Interviewer: The target is 6-pyruvoyl tetrahydrobiopterin synthase: MTERIGYITRVQSFSACHRLHLTDEENKEVYGKCNNPYGHGHNYKVEVTVRGKIDPVTGMVMNLTDLKRCIEEVIMIPLDHKNLDKDVPYFADVVSTTENLAIYIWDNMAKALPASLLYEIRIHETDKNIVVYRGE

The starting binder is a nanobody, numbered sequentially rather than by an antibody scheme: EVQLVESGGGVVQPGGSLRLSCAASGFPFSKYMMYWYRQAAGIERELIASILEYGNKLYVDSVKGRFTISRDNSENTMYLQMNSLRAEDTGLYYCAAYLLIVKPDSDDYWGQGTLVTVSS

Structure prediction before any mutation:
């Protein structure tokens, strides 16, 4: 029997703000819950992809309810509606670039998921800026 | 001052049951993801079960259906109920803790281990 490999992606959106390299005058135009002269809000879209054997009995790579709950605990609860630099301890010492956000998400998802399932974290910061991280 | 102390290990016959405990102190237990690992002689330590901050449970295939992980945040204790034990379950069982929202180079916390021997 040939083993078949599947990829499953779950997409979640969250909003957060982070430090920007803007002048003080540019920062005077304050956005909602990110009312910080050094911050700017984003609606991030994160795509979590897992890869594994398609179980011949269940027809699944993994239980999708388990993946959903992992994403809620690891990504949504800690990050949604947060100021990354002030509310997320990781970013007190790490610059809150989208690349570093992808690394943060990867490291915590890899801890939460069964070994070797996590394949890719893809983050859309805007419609123009997409970051992909595969744990390399 | 962080401590994780496993207990409940022992010698049991195949088909038997044991309940392991991991008592935690020195950190805000309810905020941590908790793990059970085991290490058989001559083999690398392997993750066997985890329980996330909000109670989601994950198991490796080799223990699924036989082992149950749980936590009691009011007693700062994690448990592993092991049923239908097999000789291959013999090993040193460790608990571990990880905080998902901490520094990028944060250390995991580890216990000293409790020995489980399944012998016929």
């Amino acid at each position: 029997m040939t083993e078949r490999i599947g990829y499953i992606t779950r997409v979640q959106s969250f909003s957060a703000c982070h430090r920007l390299h803007l002048t003080d005058e540019e920062n005077k135009e304050v956005y909602g819950k990110c009312n910080n002269p050094y911050g700017h809000g984003h609606n991030y879209k994160v795509e979590v992809t897992v890869r594994g054997k398609i179980d011949p009995v269940t027809g699944m790579v993994m239980n999708l309810t388990d993946l959903k709950r992992c994403i809620e605990e690891v990504i949504m609860i800690p990050l949604d509606h947060k100021n990354l630099d002030k509310d997320v301890p990781y970013f007190a010492d790490v610059v809150s670039t989208t690349e570093n956000l992808a690394i943060y998400i990867w490291d915590n998802m890899a801890k939460a998921l069964p070994a070797s399932l996590l394949y890719e974290i893809r983050i859309h910061e805007t419609d123009k800026n997409i970051v992909v991280y595969r744990g390399e | 001052e962080v401590q994780l102390v496993e207990s409940g290990g022992g010698v049991v016959q195949p088909g038997g049951s044991l309940r392991l405990s991991c008592a935690a102190s020195g950190f805000p237990f309810s905020k941590y993801m908790m793990y059970w690992y085991r290490q058989a002689a001559g083999i690398e330590r392997e993750l066997i079960a985890s329980i996330l901050e909000y109670g989601n449970k994950l198991y490796v295939d080799s223990v699924k259906g036989r082992f149950t992980i749980s936590r009691d945040n009011s007693e700062n204790t994690m448990y592993l109920q092991m049923n239908s034990l097999r000789a291959e379950d013999t090993g040193l069982y460790y608990c571990a803790a990880y905080l998902l929202i901490v520094k990028p180079d944060s250390d995991d916390y580890w216990g000293q281990g409790t020995l489980v021997t399944v012998s016929s």

How does it sit?

Designer: It has no reliable placement on the target. All structures and effects here come from comparing computer predictions, not from measurements. Each step is judged against the template, the best design so far.

Interviewer: Take P104→L in CDR3, where the proline has no assignable contacts. Does the nanobody bind more or less avidly?

Designer: Less avidly, the prediction suggests. It remains unplaced, so contacts cannot explain why.

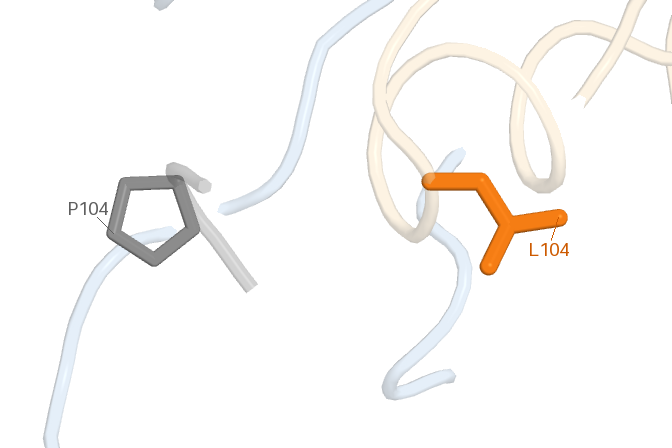
P104→L, with the old side chain gray and the new orange; target residues, otherwise blue, are too distant to appear. Here and below, any dashes link polar atoms that lie close in one sampled model; a bond that most other predictions lack is treated as absent in the text.

Interviewer: N56→L/L58→D/I101→E changes two CDR2 residues and one in CDR3, all without known partners. Better, worse or the same?

Designer: Worse, as modelled, and there is still no dependable pose to interpret.

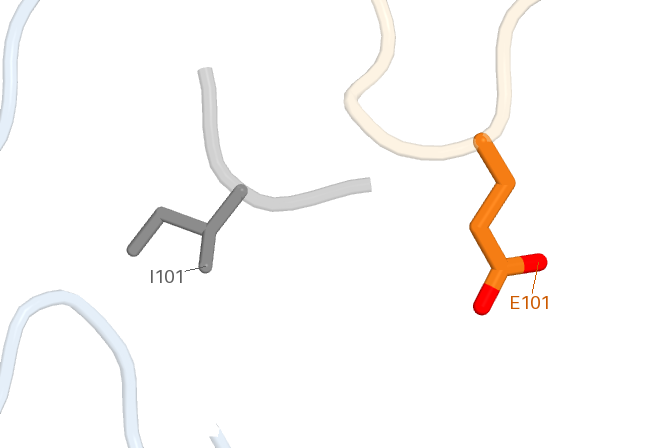
I101→E, with no target residue near enough to draw.

Interviewer: And N56→L alone, from the same unplaced start: stronger or weaker?

Designer: Stronger, by prediction, and it becomes the template. The nanobody now docks, with L56 against target D66, R69 and C70 and its backbone hydrogen-bonded to target E73. Leucine probably suits the nonpolar parts of these helical residues. That implicates L58→D, I101→E or both in the previous loss.

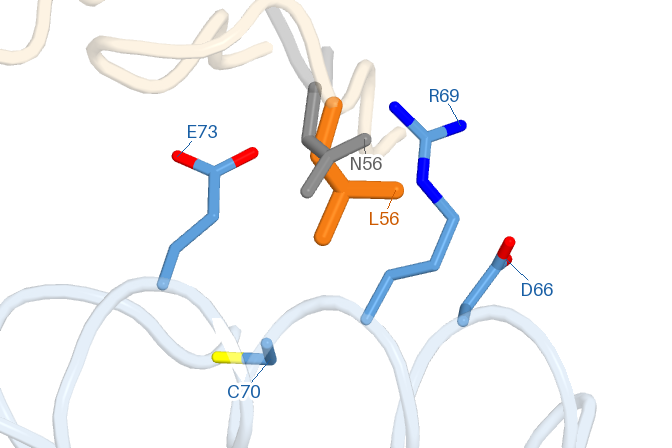
N56→L beside target D66, R69, C70 and E73.

Interviewer: G55→W replaces a CDR2 glycine that grazes target R69 and E73. Is binding more or less avid?

Designer: Far less avid in the prediction, with no trustworthy pose. The loop may lack room for tryptophan or need glycine's backbone freedom.

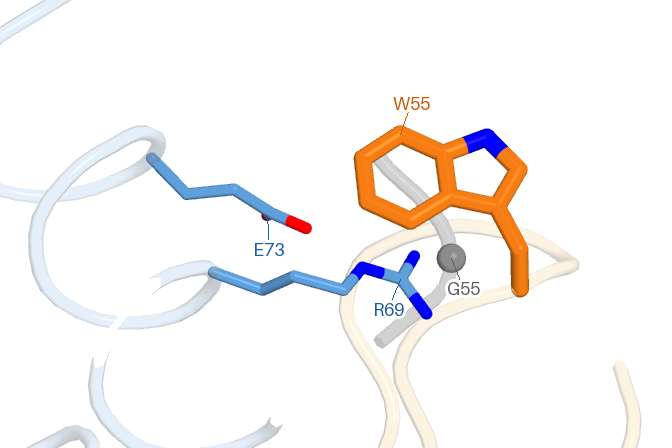
G55→W overlaid on the template's pose, near target R69 and E73.

Interviewer: L56→Y replaces the leucine lying against target D66, R69 and C70. How does it compare?

Designer: About the same, computationally, so leucine stays. Tyrosine keeps the backbone bond and the packing against target D66 and R69, and hydrogen-bonds to D66. Losing target C70, along with binder L52's contact with target A112, may offset that gain.

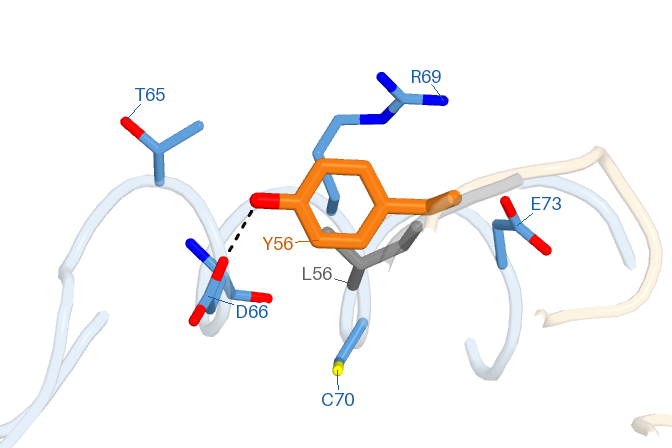
L56→Y beside target D66, R69, C70 and E73.

Interviewer: Consider Y35→R/L58→V/L100→F. Y35 in CDR1 hydrogen-bonds to target K111's backbone, L58 meets target D66, and L100 in CDR3 rests against target V74 and N108. Stronger or weaker?

Designer: Much weaker, as predicted, and the docking becomes uncertain. Arginine might repel the lysine, or phenylalanine might crowd the site, but no substitution is isolated.

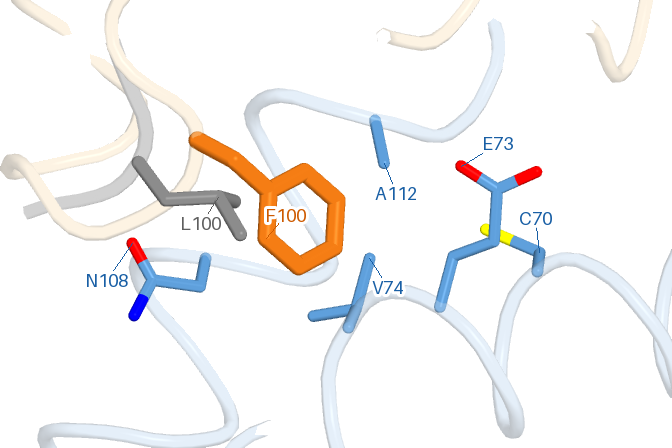
L100→F overlaid on the template's pose, near target V74, N108 and A112.

Interviewer: L56→I puts an isomer where leucine meets target D66, R69 and C70. More avid or less?

Designer: Far less is the prediction, without a settled pose. Isoleucine branches right beside the backbone, unlike leucine and tyrosine, and may distort the segment that bonds to target E73.

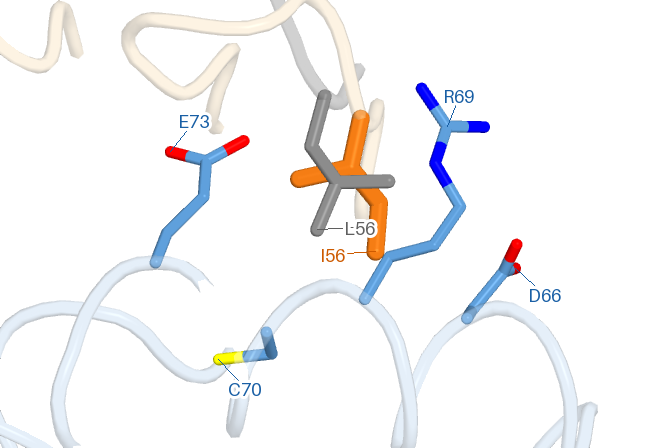
L56→I with target D66, R69, C70 and E73.

Interviewer: M33→N replaces a CDR1 methionine resting on target A112. Is that better, worse or the same?

Designer: Much worse, as computed, with no clear placement. A short polar amide probably cannot replace that hydrophobic contact.

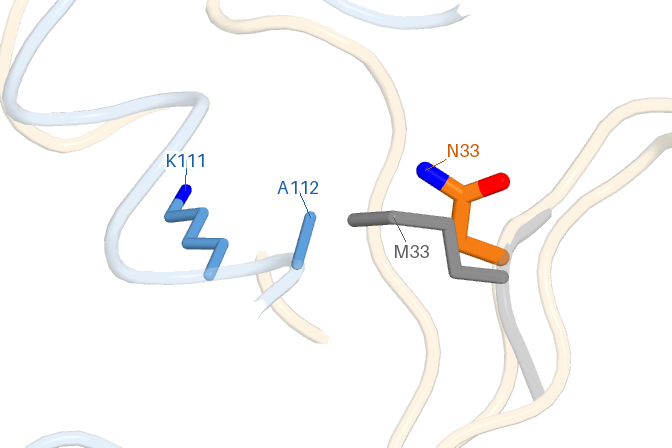
M33→N with target K111 and A112.

Interviewer: L56→G/L99→D/I101→L removes the side chain against target D66, R69 and C70. L99 brushes target K111, while I101 contacts target Y90, D107, N108 and K111, with a backbone bond to N108. Stronger or weaker?

Designer: Predicted binding is far weaker, and the pose is unresolved. Stripping away L56's packing is a plausible cause, though either CDR3 substitution could contribute.

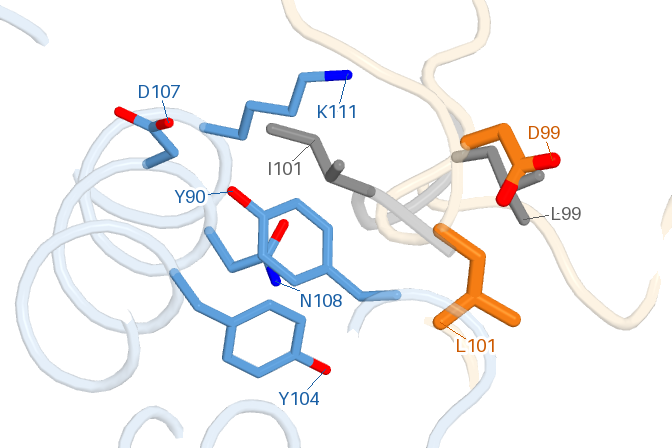
I101→L/L99→D overlaid on the template's pose, near target Y90, D107, N108 and K111.

Interviewer: In the docked template, binder P104 lies against target Y90 and V94. After P104→G, does it bind more or less avidly?

Designer: Less avidly, the model suggests. Glycine only skims target Y90, although binder Y98 gains a hydrogen bond to target N108. Proline's ring likely supplies both packing and stiffness.

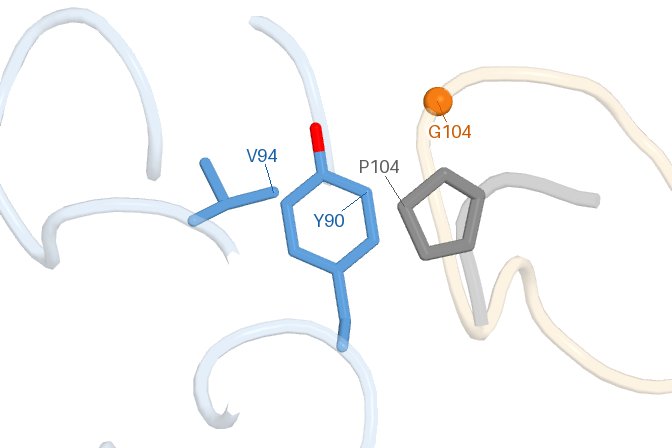
P104→G beside target Y90 and V94.

Interviewer: D108→N neutralizes the binder's CDR3 aspartate, which forms a salt bridge with target K111. Better or worse?

Designer: About the same in prediction, so the template stands. Asparagine hydrogen-bonds to that lysine, perhaps an adequate replacement, while binder V102 loses its backbone bond to target Y90.

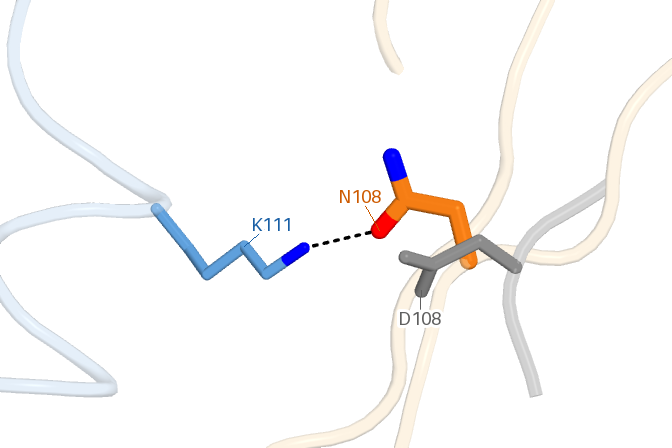
D108→N beside target K111.

Interviewer: S50→L/Y54→W/L56→E reworks CDR2. S50 grazes target A112, Y54 lies on target E73 and I77, and L56 covers target D66, R69 and C70. The latter two positions also bond through their backbones to E73. Stronger or weaker?

Designer: Far weaker, as modelled, with no credible docking. Glutamate may be repelled by target D66 and E73, but the two enlarged side chains could also be responsible.

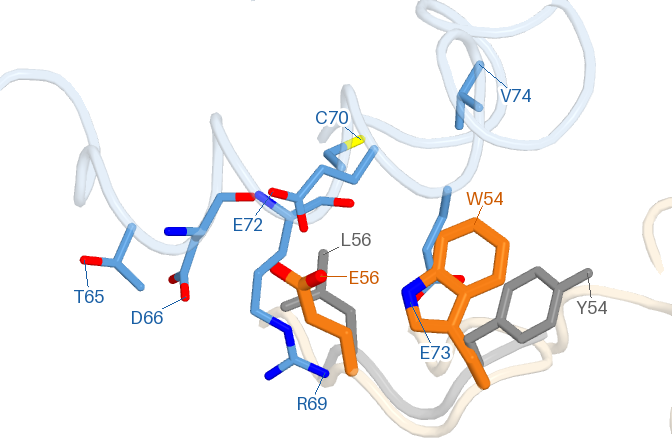
Y54→W/L56→E overlaid on the template's pose, near target D66, R69, C70 and E73.

Interviewer: E53→P replaces a CDR2 glutamate whose backbone hydrogen-bonds to target E73. Is binding more or less avid?

Designer: More avid, by prediction, and this is the new template. Proline only brushes E73, and binder V102 loses its backbone bond to target Y90, so these contacts don't explain the gain. Stiffening the loop or removing a negative charge near E73 might.

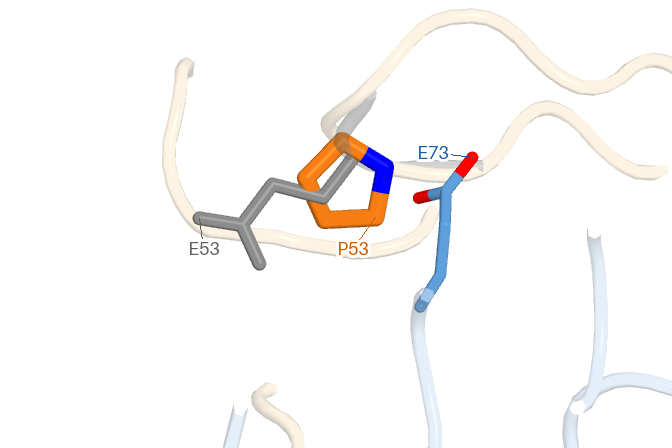
E53→P beside target E73.

Interviewer: Now Y54→R/Y98→H/L100→V. Y54 meets target E73 and I77, Y98 in CDR3 bonds to target N108 and leans on K111, and L100 contacts target V74 and N108. How does it compare?

Designer: Worse, as computed. Arginine keeps tyrosine's contacts, and histidine hydrogen-bonds to both target N108 and K111. But valine scarcely reaches target Y104 and N108, and binder P104 leaves target V94. Reduced packing may outweigh the added bond.

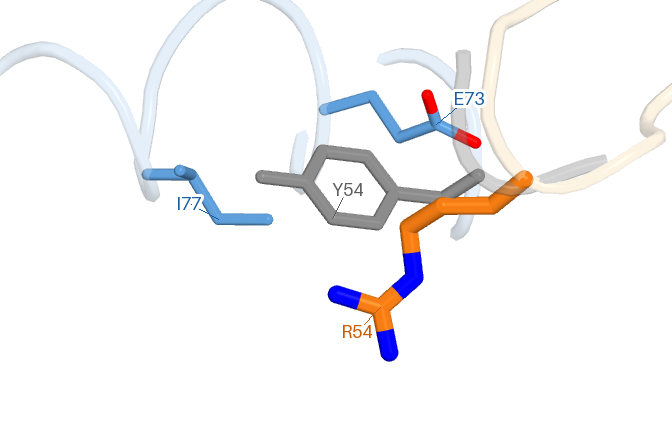
Y54→R beside target E73 and I77.

Interviewer: Y54→R/L100→V/I101→M repeats two of those substitutions and changes I101, which in this template touches target P78 and Y104. Stronger or weaker?

Designer: Neither; predicted binding is about equal, and nothing is kept. Methionine additionally reaches target V88 and P89 and makes a backbone bond with Y90, while binder K103 forms a salt bridge with target D93. Valine's faint contacts and the loss of L56's bond to target E73 may cancel those gains.

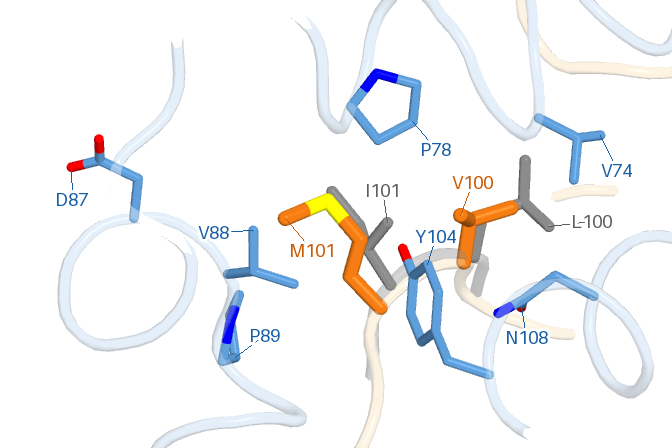
I101→M/L100→V among target V74, P78, V88, P89, Y104 and N108.

Interviewer: What about Y54→R alone, where tyrosine lies on target E73 and I77? More avid or less?

Designer: Apparently neither; modelled binding looks unchanged, and the template stays. Arginine preserves the packing and backbone bond, probably because its long stem stands in for the ring. Binder V102 regains its bond to target Y90, while L56 loses its bond to target E73.

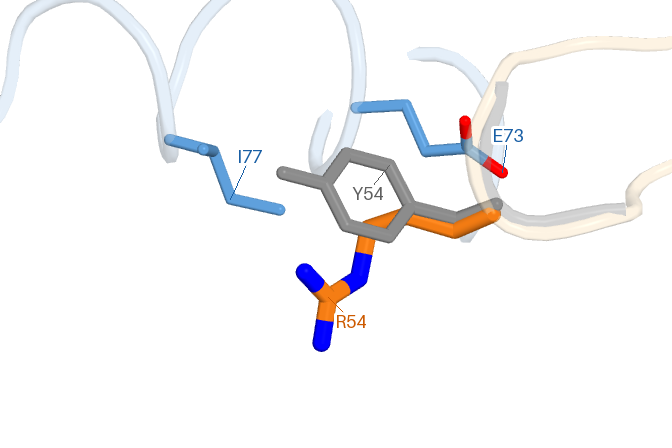
Y54→R with target E73 and I77.

Interviewer: Y98→H alone replaces the tyrosine bonded to target N108 and resting on K111. Better, worse or the same?

Designer: Worse, the prediction says. Histidine still lies against target K111 and now bonds to it, but lets go of N108. The earlier histidine variant keeps that bond and also falls behind, so tyrosine's larger ring may matter in itself.

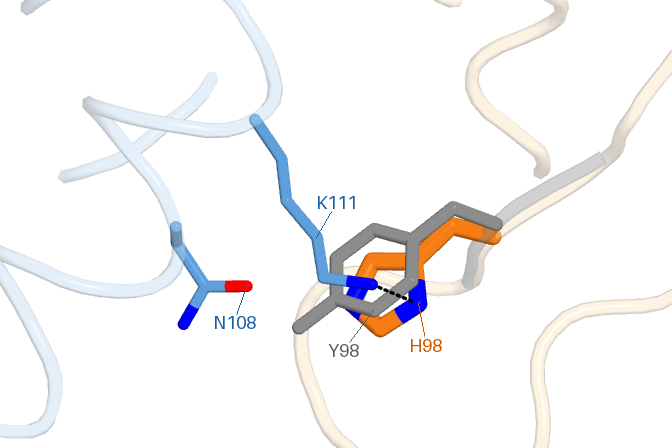
Y98→H beside target N108 and K111.

Interviewer: In M33→F/Y54→R/I101→M, the outgoing M33 touches target K111 and A112, Y54 meets target E73 and I77, and I101 contacts target P78 and Y104. Stronger or weaker?

Designer: Stronger, as predicted, and all three are kept. F33 spans target V74 and A112, and R54 retains tyrosine's contacts. M101 lies against target Y90, Y104 and D107, with a backbone bond to N108. Binder L52 loses target A112, and L56 its bond to target E73. Phenylalanine may fill the hydrophobic patch better, since the other two substitutions appear in neutral variants, but no step isolates it.

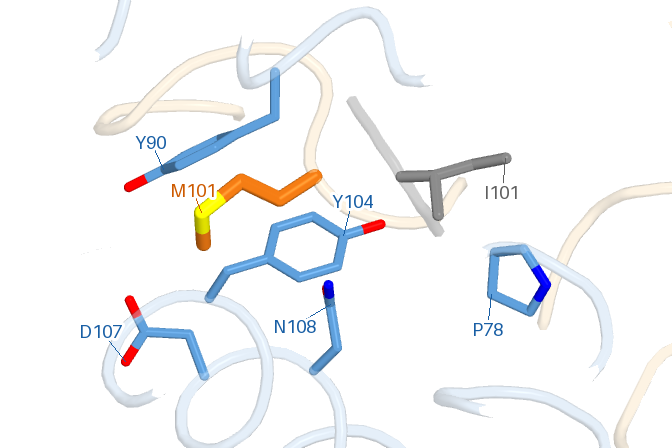
I101→M among target P78, Y90, Y104, D107 and N108.

Interviewer: Which design comes out best overall?

Designer: The one carrying M33→F/E53→P/Y54→R/N56→L/I101→M: EVQLVESGGGVVQPGGSLRLSCAASGFPFSKYFMYWYRQAAGIERELIASILPRGLKLYVDSVKGRFTISRDNSENTMYLQMNSLRAEDTGLYYCAAYLLMVKPDSDDYWGQGTLVTVSS

Its predicted binding is far better than the start's, with moderate confidence in the interface.

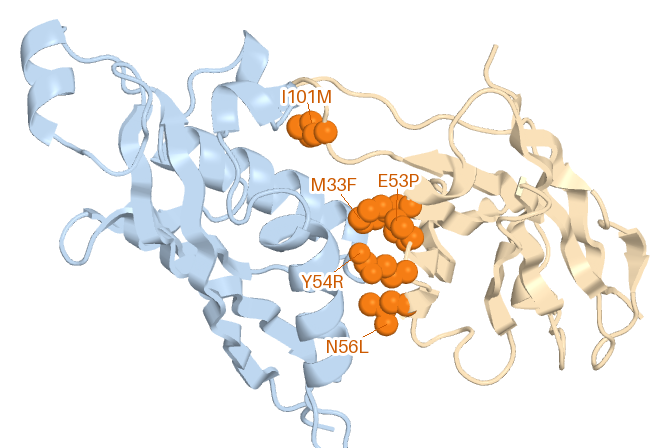
The final complex, with the target pale blue, the binder pale orange and the substituted side chains as orange spheres.

Interviewer: What does this target want from a binder?

Designer: The predictions favor nonpolar packing supported by hydrogen bonds. Along the target's helical stretch from D66 to I77, that means binder leucines at 52 and 58, leucine or tyrosine at 56, and tyrosine or arginine at 54, with proline at 53 and glycine at 55 probably shaping the loop.

Around target V74, N108, K111 and A112, they favor hydrophobic side chains at binder 33 and 100, tyrosines at 35 and 98, and a hydrogen-bond acceptor at 108. Near target Y90, they favor methionine or isoleucine at binder 101 and proline at 104.

They argue against isoleucine at binder 56, tryptophan at 55, asparagine at 33, histidine at 98 and glycine at 104. New acidic residues also fare poorly, though they appear only in combinations.